# Mutational analysis of a nanobody designed against a single-strand DNA-binding protein

Target, single-strand DNA-binding protein from Rhodothermus profundi (possibly one domain of it): MGQEHLQRTVNQVILLGRLAVLPERMSEEKGLPVCRMQLVTEEWTHDAAGALTTRTEHHVLQAEGALADFCLQRLVPGQQLYIEGVLRRNEQAAHGQPWPVVVHVQKLLVASWKTDIEAEDREPQ

Starting nanobody: EVQLVESGGGLVQAGESLRLSCAASGSISGIFSTGWYRQPPGKQREGVAAIVGGDDKLYAESVKGRFAISKANAKNTVYLQMNSLRPEDTAVYYCKVSKAAGSYWGQGTQVTVSS

Predicted structure:
């Protein structure tokens, strides 16, 4: 039961963060809608002296097709998102400029912090 | 968008306790974390305690076991209970709220611990 040799590499990204700004509609690719998003993640560690420190990362996400339409129509800044995707580079990079690596979204779930909702007849967001 | 007001600081003797409060006004939805930082005299501001993610609590090593962070969601207020205070806990204490769009800070409240 060996693995297929075509599975010798891995390109996977898993993120849980919050949307920073409204999703942005991009030019279509091959007739499919495309949207771009900025997801923010926050990481907590202790420094050498034992004090708490944080690191904030901004991730550029890109979605296509029906998922792009959903993002453009439904998502608002501050929403918590669980993301699975792959790293991609803009293949149309012009003139040798550095291009951002984006996360091409394969799976997106809108999530809530456990403490965001209480059962005392509150409505969902 | 979010305003933070700290209270509860003061002058106390070593071994005594204080409770700091941080009242938030505005929307608290979409918050990554809420925390307490302190700036000792002549030193850089340092993180002391935080509530992150759902309800996970983190502490600086120097305060673990003595300080406790908590929140009262109905009052939009975060607390820092400081027990067994030491002179080295003397600092201006700041409340901070982090959201994806940025961070918000309170004005600070002075805590002075005399021996």
């Amino acid at each position: 039961m060996g693995q297929e040799h075509l599975q010798r590499t891995v390109n996977q990204v898993i993120l849980l963060g919050r949307l920073a700004v409204l999703p942005e509609r991009m030019s279509e690719e091959k007739g499919l809608p495309v949207c771009r998003m900025q997801l923010v993640t926050e990481e907590w560690t202790h420094d050498a002296a034992g004090a708490l420190t944080t690191r904030t990362e901004h991730h550029v996400l890109q979605a296509e097709g029906a998922l792009a339409d959903f993002c453009l129509q439904r998502l608002v800044p501050g929403q918590q998102l669980y993301i699975e995707g792959v790293l991609r580079r803009n293949e149309q990079a012009a003139h040798g400029q550095p291009w951002p690596v984006v996360v091409h979204v394969q799976k997106l779930l809108v999530a809530s912090w456990k403490t965001d909702i209480e059962a005392e007849d509150r409505e969902p967001q | 968008e979010v305003q933070l007001v700290e209270s509860g600081g003061g002058l106390v003797q070593a071994g005594e306790s204080l409770r700091l409060s941080c009242a938030a006004s505005g929307s608290i939805s979409g918050i990554f974390s809420t925390g307490w930082y302190r700036q000792p005299p002549g030193k850089q501001r340092e993180g002391v305690a935080a509530i992150v993610g759902g309800d996970d609590k983190l502490y600086a090593e120097s305060v673990k076991g003595r300080f406790a962070i908590s929140k009262a969601n109905a009052k939009n207020t975060v607390y820092l209970q400081m027990n067994s205070l030491r002179p080295e806990d003397t600092a201006v204490y700041y409340c901070k709220v982090s959201k994806a769009a940025g961070s918000y800070w309170g004005q600070g409240t002075q805590v002075t611990v005399s021996s």

The site lay mainly on the target's β-strands. Binder F32 (CDR1) and A100 (CDR3) rested on a patch around target R18 and V40, and binder S33 and S98 both hydrogen-bonded to target E42. Target W44 lay against binder S33, A50, V52 and L58, while the backbones of binder G47, Y59 and E61 hydrogen-bonded to target L52, H46 and G50, respectively.

All structures, and all verdicts of stronger, weaker or unchanged binding, came from computation rather than experiment. Each mutant was built on and compared with the best design so far, called the parent. Residues were numbered sequentially along each chain, not by an antibody scheme.

## CDR1, CDR2 and CDR3 on the target's strands

A100K gave a large predicted loss of binding. Binder A100 had fitted its methyl group against target R18, A20 and V40, whereas the mutant could not be placed reliably on the target. Lysine was probably too long for that space, and would also have brought a positive charge close to the arginine.

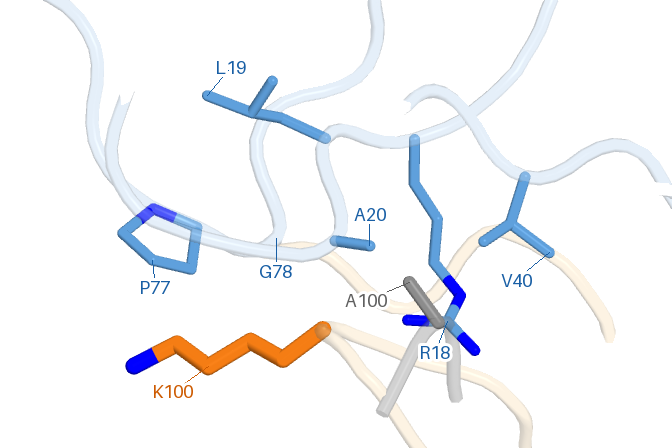
A100K beside target R18, A20 and V40, with the old side chain in gray, the new one in orange and target residues in blue. Only one of the repeated predictions is pictured each time, with dashes for its possible hydrogen bonds; the text counts only contacts that most of the models share.

F32N also led to a large predicted loss. The parent's phenylalanine covered target G17, R18, V40 and E42, and with asparagine no dependable binding mode emerged. A short polar amide was presumably a poor partner for the valine and for the hydrocarbon stems of the two charged residues.

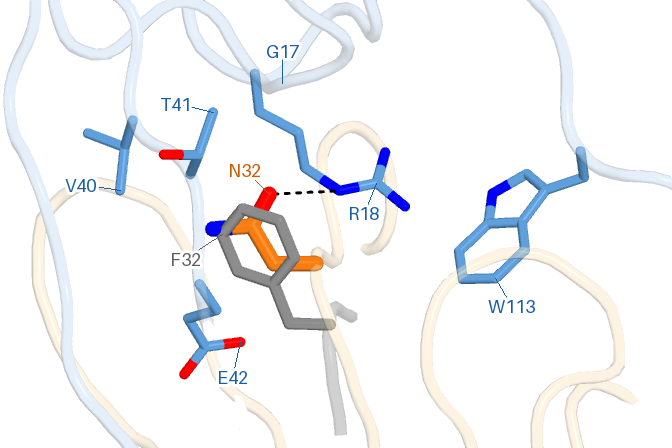
F32N with target G17, R18, V40 and E42.

For S33Y with S98G, the predicted loss was severe. Both binder serines had hydrogen-bonded to target E42, and S33 had also touched target W44. The mutant's position on the target was uncertain. Removing both small hydroxyl partners of the carboxylate was a plausible cause, although the share of each mutation was unknown.

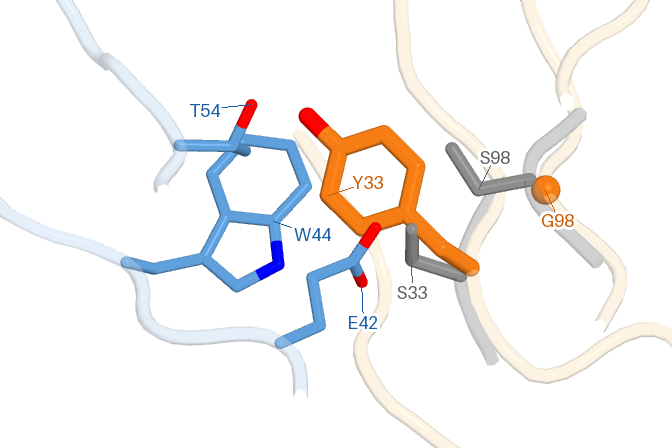
S33Y and S98G, laid onto the parent's pose, near target E42, W44 and T54.

Combining S33G with Y59S produced a large predicted loss, with no trustworthy model of the complex. Glycine at binder position 33 had no side chain to offer target E42 or W44. Binder Y59 had bonded to target H46 through its backbone, which serine could in principle also do, so any cost there may have been indirect.

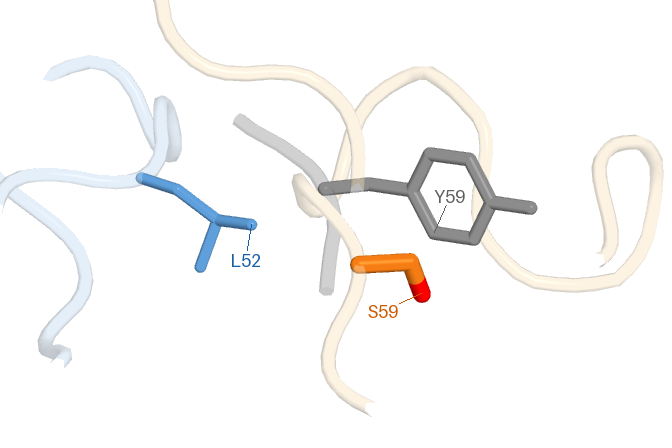
Y59S with target L52.

The F32Y, L58V mutant showed a steep predicted loss and lacked a well-defined bound orientation. Tyrosine added a hydroxyl to the ring lying on target R18, V40 and E42, while valine shortened the side chain that met target W44 and L52. Crowding at the first site, looser packing at the second, or both could have been responsible.

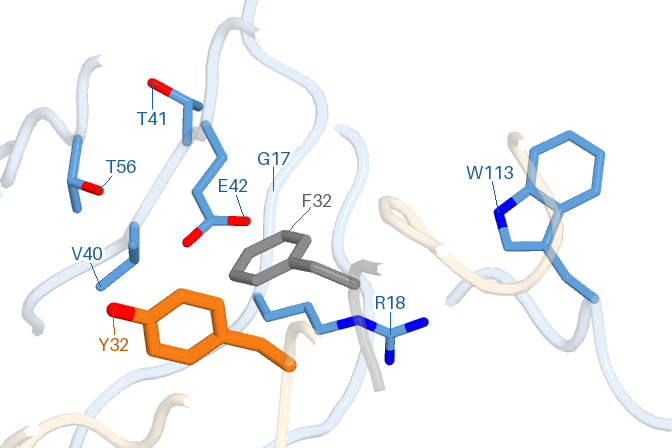
F32Y among target G17, R18, V40 and E42.

A large predicted loss followed L58S with A100V, and the mutant's contacts could not be assigned. Serine withdrew the nonpolar surface that binder L58 had presented to target W44 and L52. Valine added a branch where alanine had sat against target R18, A20 and V40. Either might have disturbed the fit.

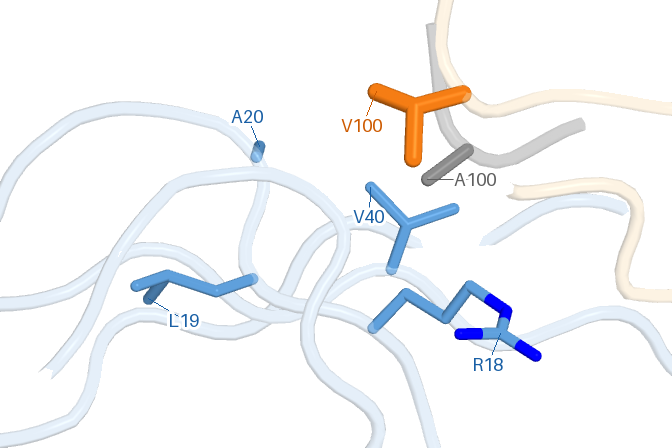
A100V beside target R18, L19, A20 and V40.

F32I together with A100L brought a heavy predicted loss. Both original residues had touched target R18 and V40, and their replacements yielded no convincing complex. Since both new side chains were hydrophobic, this patch appeared to select for size and shape as well as nonpolar character.

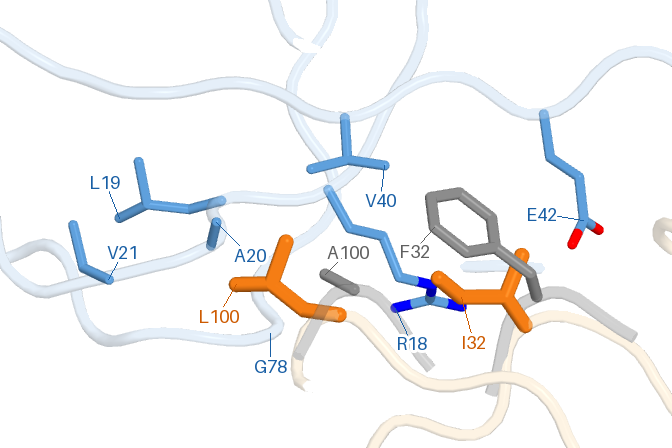
A100L and F32I, superimposed on the parent's pose, with target R18, A20, V40 and E42.

S33H alone was enough for a large predicted loss. Serine had bonded to target E42 while lying against target W44, but the histidine mutant had no reliable placement. Histidine can also donate a hydrogen bond, so the likely difficulty was fitting its ring into the serine's space. The starting design remained the parent.

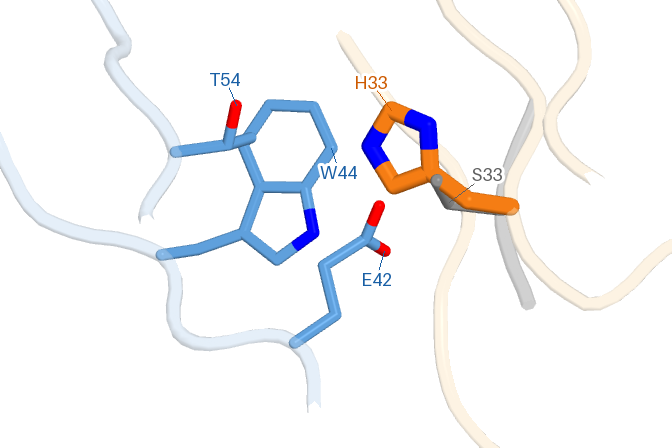
S33H, laid onto the parent's pose, near target E42, W44 and T54.

## The rim of the interface and the contacts with target E42 and W44

I28T with S29W gave a predicted gain, and both mutations were carried forward. Neither original residue had a persistent target contact, nor did T28, but binder W29 reached target P77 as the nanobody shifted its position. Tryptophan rings pack well on proline, which made this extension of the interface a reasonable explanation, though the two mutations were not tested separately.

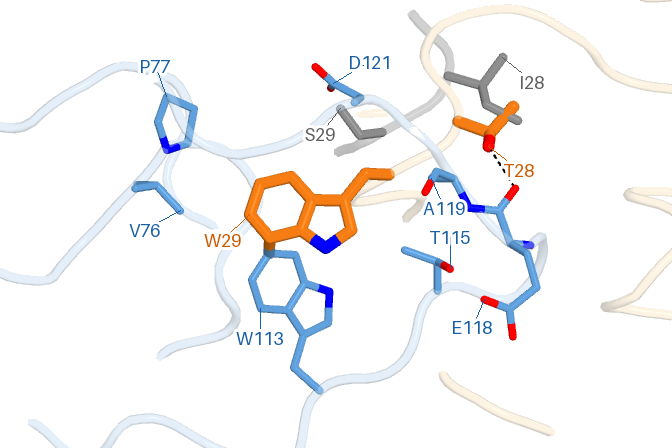
S29W and I28T with target residues including V76, P77 and W113.

S98L resulted in a predicted loss against the new parent and was not kept. Leucine still touched target E42 but could not form the serine's hydrogen bond. The binder moved, adding contacts from its F32 to target G17 and from its A60 to target A51. These apparently did not make up for placing a nonpolar group beside the carboxylate.

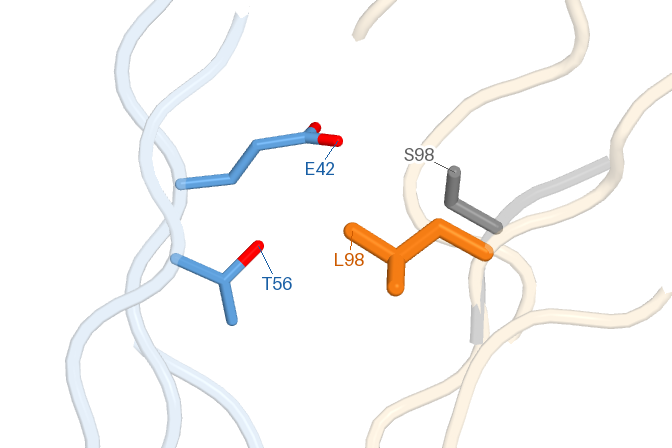
S98L beside target E42 and T56.

Pairing D55G with S103E yielded a predicted gain, and this mutant became the parent. Neither binder position, in CDR2 and CDR3 respectively, engaged the target consistently before or after mutation. The binding orientation changed, but the contacts did not explain the gain or show which mutation mattered.

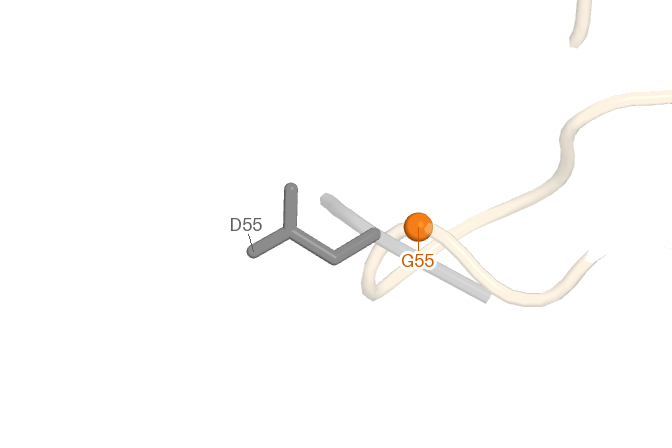
D55G, with no target residue near enough to be drawn.

With L58I came a predicted loss, so leucine stayed. Isoleucine met the same target residues, W44 and L52, although the nanobody settled differently. The isomers differ in where they branch, and branching next to the backbone may have fitted this surface less closely. The contact partners alone offered no explanation.

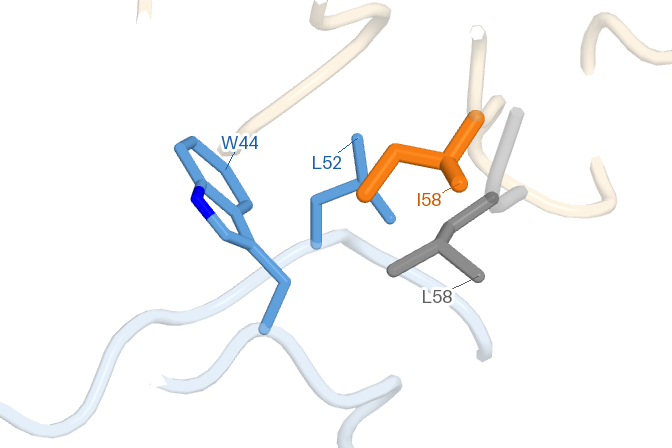
L58I with target W44 and L52.

## CDR1 and its neighbors, from target P77 to E42

W29Y left predicted binding essentially unchanged, and the parent was retained. In that parent, binder W29 lay across target V76, P77, G78, Q79 and K114. Tyrosine kept the contact with target G78 and picked up target D116. This edge of the site therefore seemed to accept different aromatic rings in different arrangements.

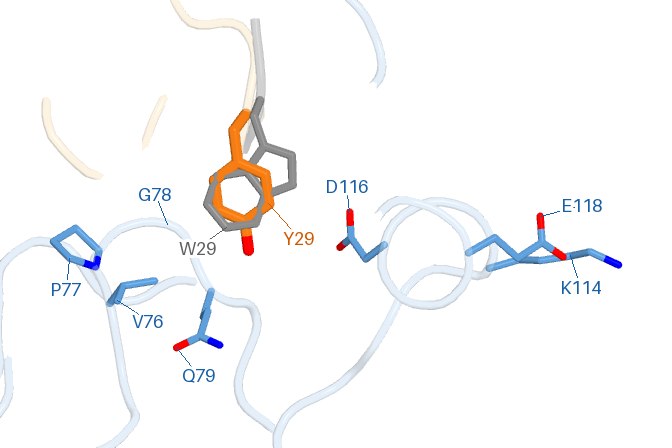
W29Y among target P77, G78, Q79, K114 and D116.

S33F plus S98R caused a large predicted loss, leaving the bound arrangement unresolved. Both of the binder's serine partners for target E42 were replaced by bulky residues. Arginine might in principle have paired with the glutamate, but any such benefit was probably outweighed by crowding near target E42 and W44 and by the missing hydroxyls.

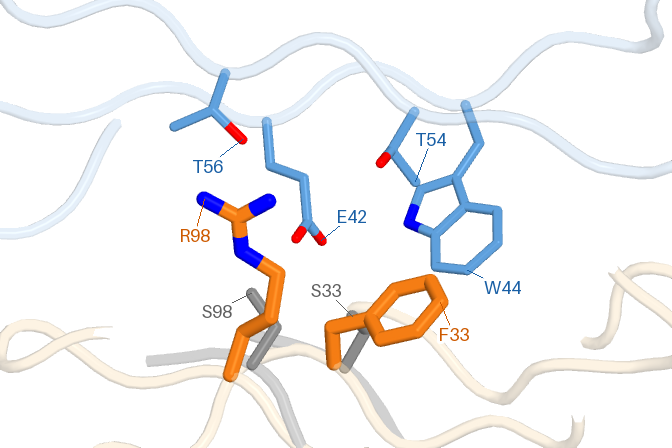
S33F and S98R, overlaid on the parent's pose, with target E42, W44, T54 and T56.

The predicted loss for G30L with S33D was also large, and no credible complex was obtained. Binder G30 had only grazed target R18 and G78, and leucine may have crowded them or restricted the loop. Aspartate at binder position 33 put a negative charge where serine had donated a hydrogen bond to target E42. Repulsion was likely, but its effect was not isolated.

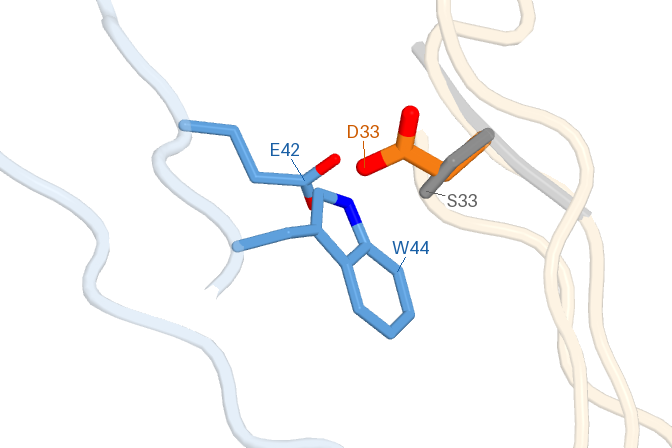
S33D, laid onto the parent's pose, beside target E42 and W44.

F32M produced a predicted gain and was kept. Methionine lay against target R18, V40 and E42, just as phenylalanine had. Elsewhere, binder W29 gave up its contact with target V76 and formed a hydrogen bond to the backbone of target P77, while binder A60 came to rest on target A51. A flexible, unbranched side chain may have preserved the nonpolar cover while letting the rest of the interface settle.

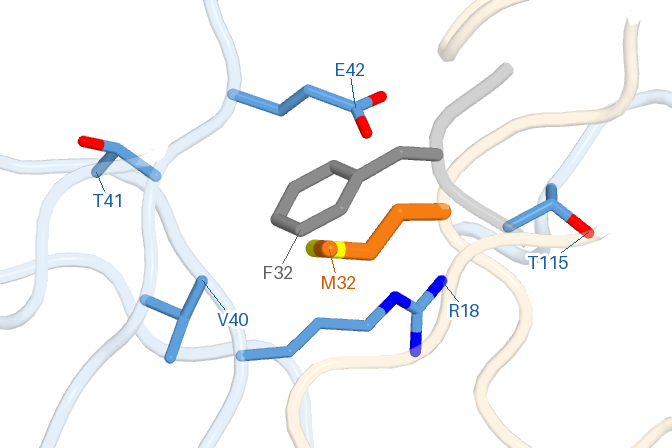
F32M with target R18, V40 and E42.

## The interface as a whole

The best design carried I28T, S29W, F32M, D55G and S103E. It showed a large predicted gain over the starting nanobody, and its interface was modelled with confidence.

Final nanobody: EVQLVESGGGLVQAGESLRLSCAASGSTWGIMSTGWYRQPPGKQREGVAAIVGGGDKLYAESVKGRFAISKANAKNTVYLQMNSLRPEDTAVYYCKVSKAAGEYWGQGTQVTVSS

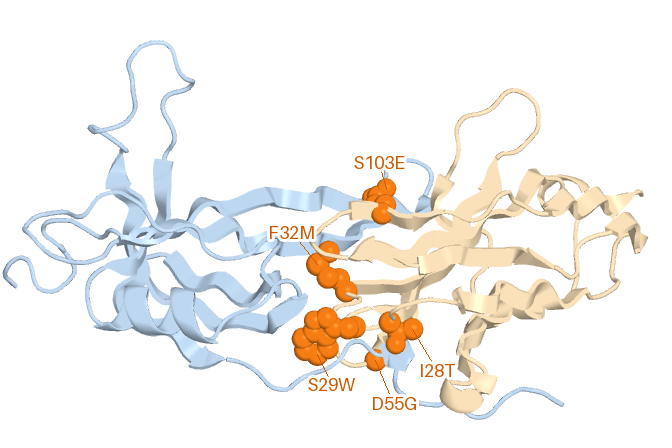
The final complex, with the target in pale blue, the binder in pale orange and side chains that differ from the start as orange spheres.

The predictions favored small hydrogen-bond donors facing target E42, supplied by binder S33 and S98. On the patch around target R18 and V40, they favored a small residue, alanine, at binder position 100 and a nonpolar one at 32, with methionine ahead of phenylalanine. Target W44 was surrounded by binder S33, Y37, A50, V52 and L58, with leucine preferred to isoleucine at 58. Backbone hydrogen bonds from binder G47, Y59 and E61 held the adjoining strands. At the rim near target G78, tryptophan and tyrosine served about equally at binder position 29. Binder T28, G55 and E103 came in favorable pairs, and their individual value remained unknown.

The clearest things to avoid, each a predicted loss on its own, were lysine at binder position 100, asparagine at 32, histidine at 33, leucine at 98 and isoleucine at 58. Paired mutations argued less directly against enlarging A100, shortening L58 or putting glycine, aspartate or an aromatic ring in place of S33. Overall, the predictions favored a binder that kept its small central residues small, covered the nonpolar patches with closely fitting side chains and placed added bulk at the rim.